Biochemist: The target is pyridoxamine 5'-phosphate oxidase from Thermogemmatispora: MSQRDMRAALQRRSEIEITVKGRSSGRAYTYPVWFILEGEALYLLPVRGTETGWYKNLRQAPTLQVRAGQQTFATDVRLIEDQDRVAAITERFREKYGARQIQAYYPLINVAVEVPLSGQPG

The starting design is a 70-residue minibinder: MEELEKRYEEYFKRYVKERGLKHITVREIRRKIRSFFEFLERNGIEPEMRELHIKFMIYADSKGIDLDKQ

Here is the predicted structure of the unmutated complex.
């Protein structure tokens, strides 16, 4: 998959779908989420921080699939617990989605997820 | 806002059917969507129809509502 095509799809979108493996069932679960694109990665904010269901799944199996329109890829992810990094990511979410909405929807922000973009020749 | 609520309720019923989400009743769908729209109003959020589905799913997650057992 071309990284250029994926970046273009992501730059035009407000939401993506992620798919994670259920920690008890082993089934695939798909969620629409907000995201930001920064450098060579996507960043996600679990809505209830460490208590977020799909974040708990990633803690057990840190891999997910991303779908952005017709583009998909799967990758290992990094769990971000450094609070300075979480704060910086949160500010980027506030810029993209509005501070009012982030305050309203996110009762607890204490982790983030870094999703590296797949490096495929374009 | 009331027209958007009715339109989203119809969309979400189809979403539930298409995804095979069998753990939520039509009555519970209506109640949760009503609560979601009250949340939007209280927080001054004025969504467009195309934004409602992701915002509802994020809202449900923020309230710990399990729409699909894991």

How does it sit?

Structural biologist: Its third helix lies across the target's P32, W34, V47 and Y105. The binder's F39, in helix 2, meets target A104 and Y105, and its tail reaches target Y29 and Y31. These structures and all effects on binding are computed estimates, not measurements.

Biochemist: Take N to D at position 43 in helix 2, with S to K at position 62 in helix 3. The original residues touch target A104 and P107, respectively. How does this mutant rank?

Structural biologist: Far below the parent, our best design so far, in predicted binding. It has no reliable placement on the target, so contacts cannot tell us which mutation is responsible.

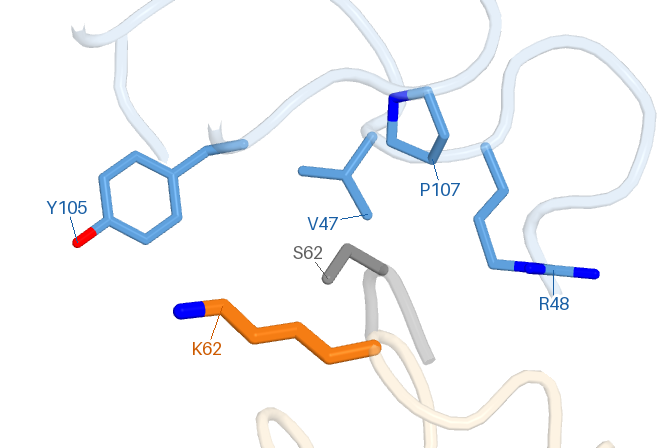
S to K at position 62, with the old side chain gray, the new one orange, and target V47, R48, Y105 and P107 blue. The close-ups each come from a single predicted structure, whose polar contacts are dashed; the text goes by what most predictions agree on, which may be fewer bonds.

Biochemist: In helix 3, binder I54 touches target E15, P32, V33 and W34. What happens to affinity with I to W at position 54?

Structural biologist: Predicted affinity falls. Tryptophan touches target S14, E15 and W34 but leaves P32 and V33, while binder K55 loses its packing against target W34 and Y105. The bulky ring probably shifts the helix.

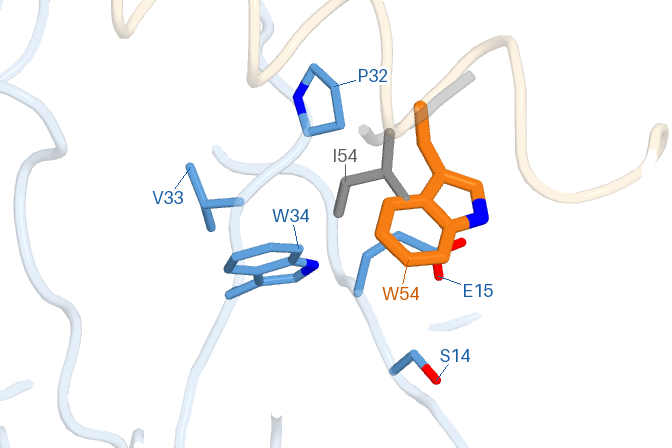
I to W at position 54, with target S14, E15, P32, V33 and W34.

Biochemist: Would S to W at position 62, beside target P107, be a gain or a loss?

Structural biologist: A large predicted loss. No dependable bound arrangement emerges, so lack of room is only a guess.

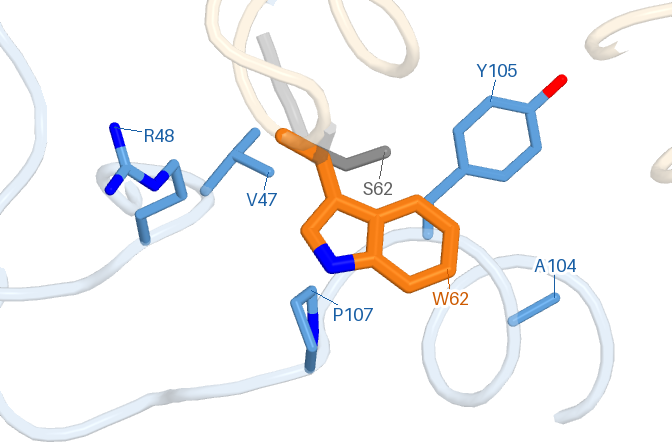
S to W at position 62, with target V47, R48, Y105 and P107.

Biochemist: How does F to V at position 39 rank, replacing the ring against target A104 and Y105?

Structural biologist: Far below the parent, as modelled. Valine makes no consistent target contact, and binder I45 and Y59 also lose target Y105. The ring seems to support a whole hydrophobic cluster.

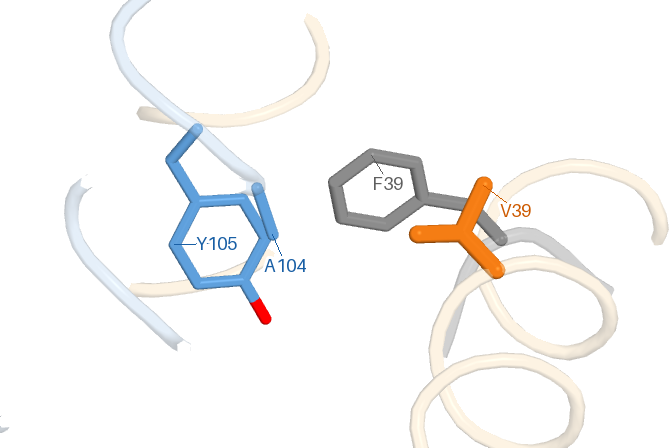
F to V at position 39, with target A104 and Y105.

Biochemist: What does S to D at position 62, the contact with target P107, do to affinity?

Structural biologist: Computed affinity falls sharply, and the placement is uncertain. Considering lysine and tryptophan too, I suspect this site suits a small, uncharged residue.

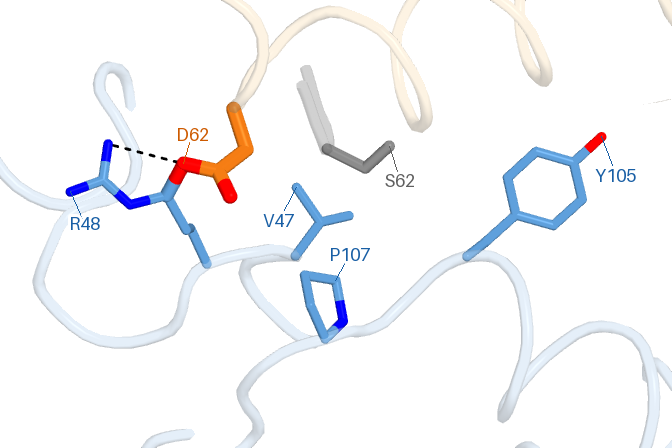
S to D at position 62, with target V47, R48, Y105 and P107.

Biochemist: Binder K32, in helix 2, has no regular target contact. Is K to Y at position 32 a gain or a loss?

Structural biologist: Neither, by prediction. Tyrosine finds no lasting contact either, presumably because the site lies outside the interface. The parent keeps lysine.

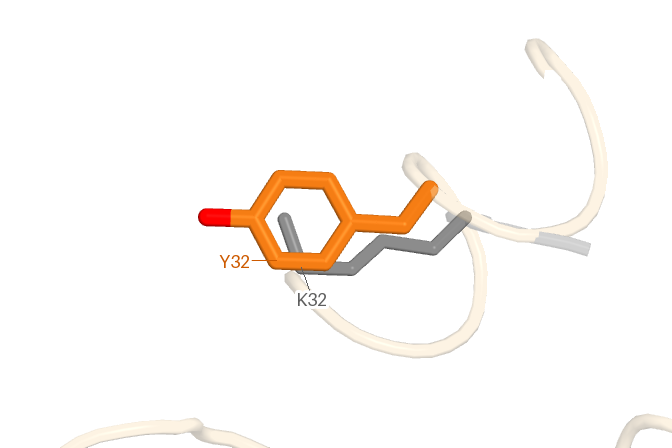
K to Y at position 32, with no target residue near enough to draw.

Biochemist: How does I to V at position 54 rank together with M to Y at position 57? Both old helix 3 residues touch target P32, and the isoleucine also meets E15, V33 and W34.

Structural biologist: Above the parent in predicted binding, so this mutant becomes the parent. Valine keeps the isoleucine's partners, tyrosine touches target Y31 as well as P32, and binder D61 gains a hydrogen bond to target W54. Added aromatic packing may help, but neither mutation can be credited alone.

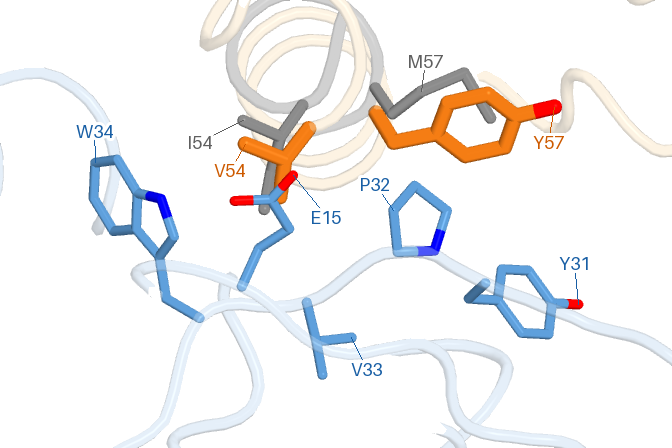
I to V at position 54 and M to Y at position 57, with target E15, Y31, P32, V33 and W34.

Biochemist: Binder I58, in helix 3, nestles among target W34, V47 and Y105. What happens to affinity with I to Q at position 58?

Structural biologist: It is expected to fall. Glutamine keeps target V47 and Y105 and hydrogen-bonds to Y106, but loses W34, and binder D61 loses its bond to target W54. A polar amide probably suits this greasy patch poorly.

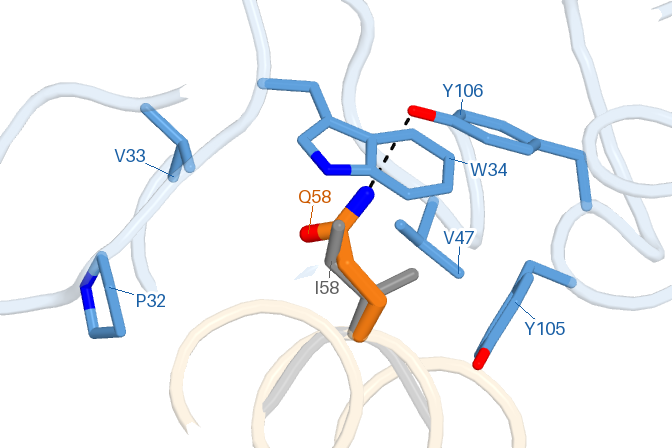
I to Q at position 58, with target W34, V47, Y105 and Y106.

Biochemist: Consider I to V at position 45, in a loop, with K to I at position 55, in helix 3. Both originals touch target Y105, and the lysine also touches W34 and hydrogen-bonds to Q101. Gain or loss?

Structural biologist: A predicted loss. Valine only grazes target Q101 and Y105, isoleucine retains just W34, and binder Y59 loses target Y105. Looser packing around that tyrosine may be the cause, through either mutation.

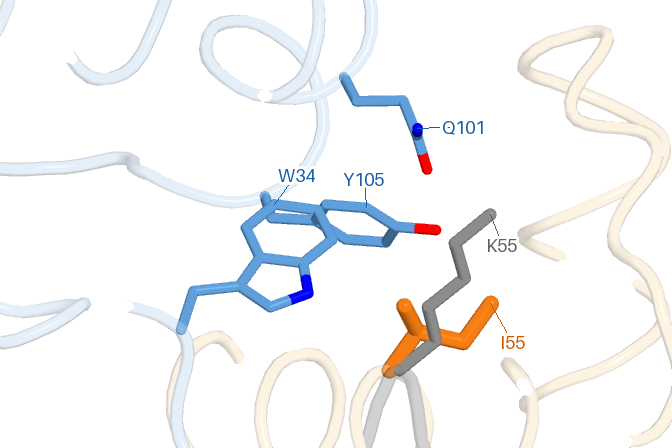
K to I at position 55, with target W34, Q101 and Y105.

Biochemist: Suppose that lysine changes differently, K to M at position 55, alongside E to R at position 18, a helix 1 site without stable target contact. Where does that rank?

Structural biologist: About level with the parent in the predictions, so neither mutation is kept. Arginine finds no steady partner, while methionine holds target W34 and Y105 without bonding to Q101. The binder's tail trades some contacts for others. Packing by a long side chain may matter more at 55 than charge.

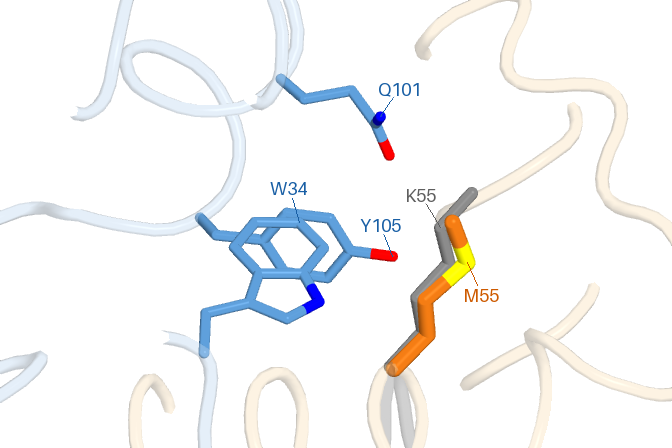
K to M at position 55, with target W34, Q101 and Y105.

Biochemist: What happens to affinity with F to L at position 39, against target A104 and Y105?

Structural biologist: Modelled affinity drops steeply. Leucine keeps target Y105 but loses A104, and binder I45 slips off target Y105. Hydrophobicity alone appears insufficient without the ring's size and shape.

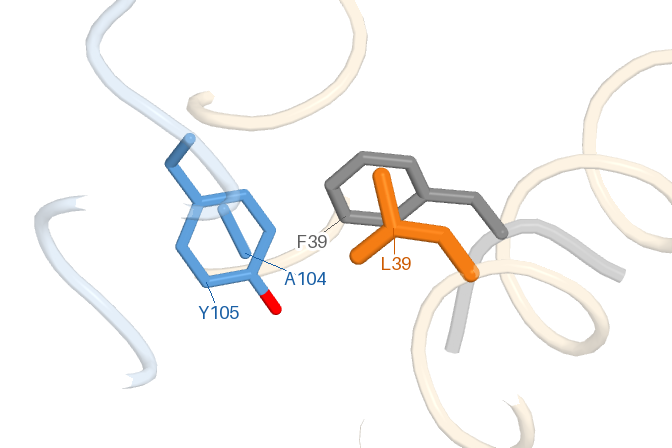
F to L at position 39, with target A104 and Y105.

Biochemist: The binder's loop residue I45 rests on target Y105. Is I to S at position 45 a gain or a loss?

Structural biologist: A computed gain, and it is carried forward. Serine has no persistent target contact, though binder S62 now settles against target P107, a contact the parent lacks. A small polar residue might relax the loop, but the contacts offer no clear explanation.

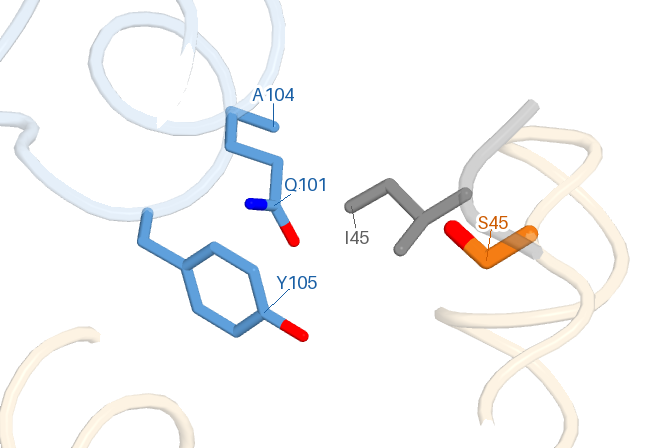
I to S at position 45, with target Q101, A104 and Y105.

Biochemist: In this parent, binder F39 still touches target A104 and Y105. How does F to V at position 39 rank now?

Structural biologist: Far below the parent in predicted binding, this time without a trustworthy placement. The need for the ring apparently persists.

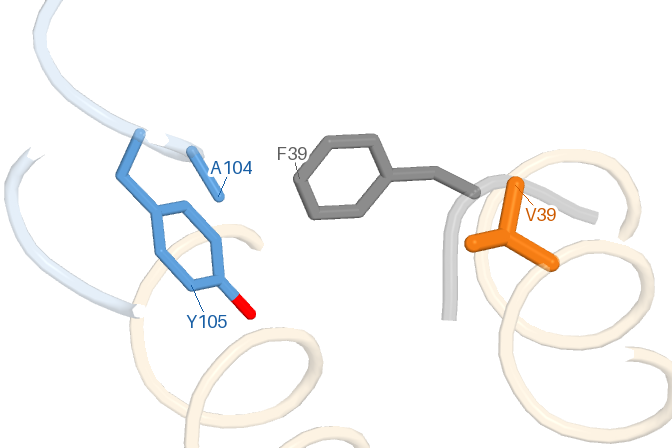
F to V at position 39, overlaid on the parent's pose, with target A104 and Y105.

Biochemist: What about affinity with Y to K at position 57 and I to L at position 58? The tyrosine touches target Y31 and P32, the isoleucine W34, V47 and Y105.

Structural biologist: It is predicted to fall a long way. Lysine keeps only target P32, leucine retains the isoleucine's partners, and a salt bridge from binder R19 to target E17 disappears. Lost aromatic packing is a plausible cause, though leucine's shape could contribute.

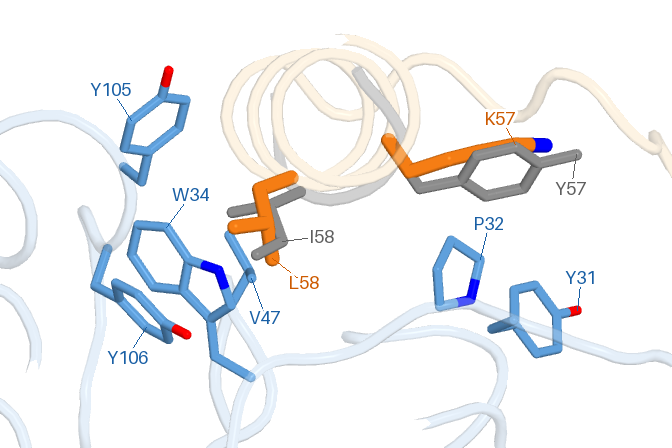
Y to K at position 57 and I to L at position 58, with target Y31, P32, W34, V47 and Y105.

Biochemist: Binder D61, in helix 3, touches target V47 and hydrogen-bonds to target W54, with a backbone bond to R48. Binder D68, in the tail, skims target Y29, T30 and Y31. Is D to Y at position 61 with D to L at position 68 a gain or a loss?

Structural biologist: A large loss, as computed, with no convincing bound arrangement. Removing the carboxylate at 61 may cost a useful hydrogen bond, but the two effects cannot be separated.

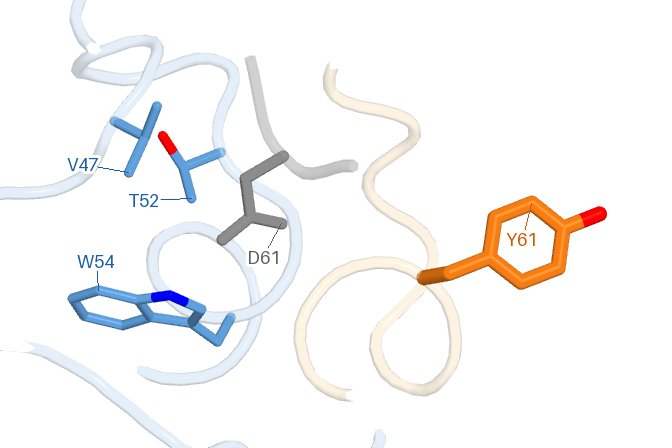
D to Y at position 61, overlaid on the parent's pose, with target V47, T52 and W54.

Biochemist: How does V to T at position 54 with Y to S at position 57 rank? Together, the old residues cover target E15 and Y31 through W34.

Structural biologist: Far below the parent, by prediction. Threonine loses target W34 and serine loses target Y31. Binder H53 also leaves target P32, and binder R19 loses its salt bridge. This polar pair probably covers the target's strand less well.

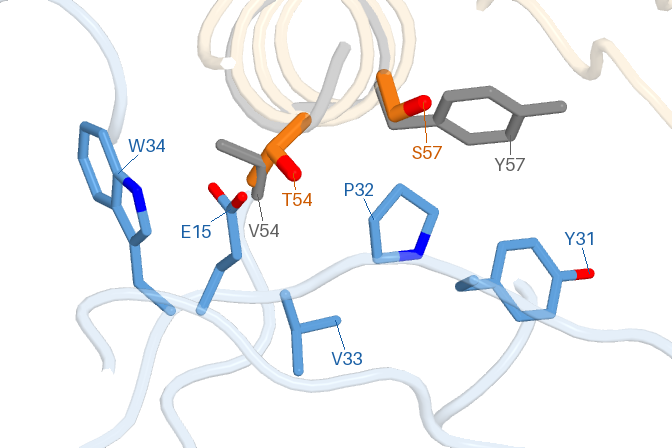
V to T at position 54 and Y to S at position 57, with target E15, Y31, P32, V33 and W34.

Biochemist: What happens to affinity with D to E at position 68, where aspartate just brushes target Y29, T30 and Y31?

Structural biologist: Predicted affinity rises, making this the parent. Glutamate lies against those residues and hydrogen-bonds to the backbone of target T30. Binder D66 gains target Y31, and binder K69 replaces Q70 against target Y29, although binder R19 loses its salt bridge. The extra methylene probably provides the reach to seat the tail.

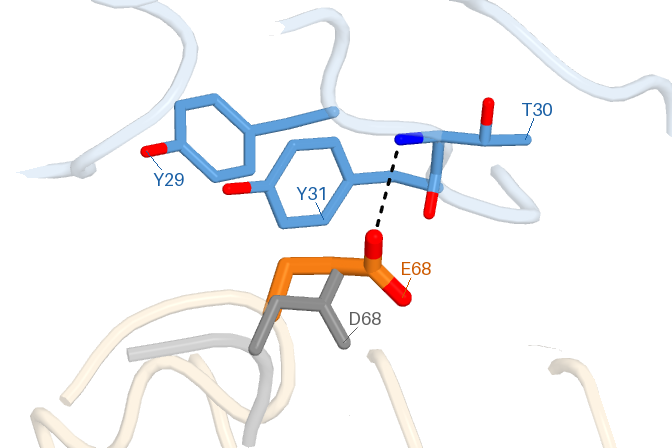
D to E at position 68, with target Y29, T30 and Y31.

Biochemist: Binder L40, in helix 2, hardly reaches target Y105. Would L to F at position 40 be a gain or a loss?

Structural biologist: A large predicted loss. The new ring makes no sustained target contact, binder F39 loses target A104 and Y105, and binder K55 loses Y105 too. The extra bulk may distort the binder's own packing.

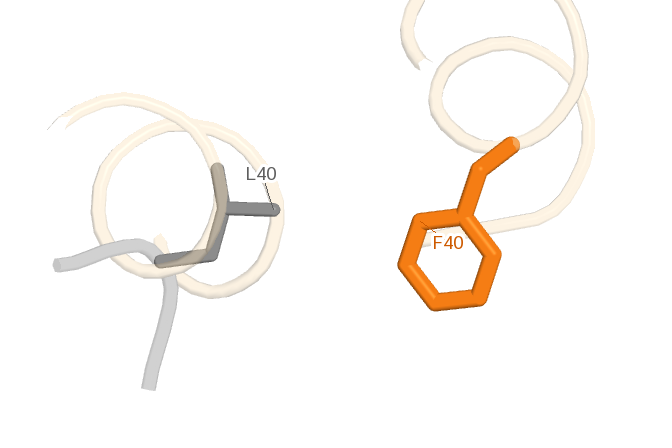
L to F at position 40, with the parent overlaid on the mutant's pose and no target residue near enough to draw.

Biochemist: Which design is best overall?

Structural biologist: The one combining I to S at position 45, I to V at position 54, M to Y at position 57 and D to E at position 68. Its predicted binding is far better than the starting design's, with a confidently modelled interface.

Its sequence is: MEELEKRYEEYFKRYVKERGLKHITVREIRRKIRSFFEFLERNGSEPEMRELHVKFYIYADSKGIDLEKQ

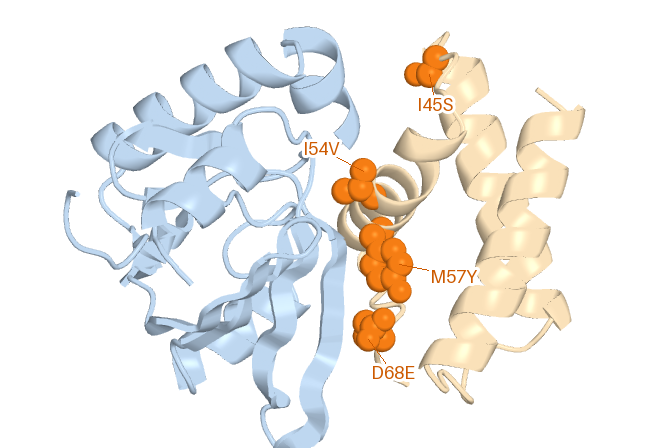
The final complex, with the target pale blue, the binder pale orange and side chains that differ from the start as orange spheres.

Biochemist: What does this target want from a binder?

Structural biologist: The predictions favor phenylalanine at binder position 39, against target A104 and Y105. Along helix 3, they favor compact, nonpolar V54 paired with aromatic Y57 over target Y31 through W34, a long side chain such as lysine or methionine at 55, and hydrophobic I58 among target W34, V47 and Y105. Around that core, they favor serine at 45 and 62, aspartate at 61 bonding to target W54, and glutamate at 68 reaching the backbone of target T30.

They argue against smaller aliphatic residues at 39, large rings at 40 or 54, a polar amide at 58, and bulk or charge at 62. Giving up the binder's Y57 or D61 also looks costly, though that evidence comes only from paired mutations.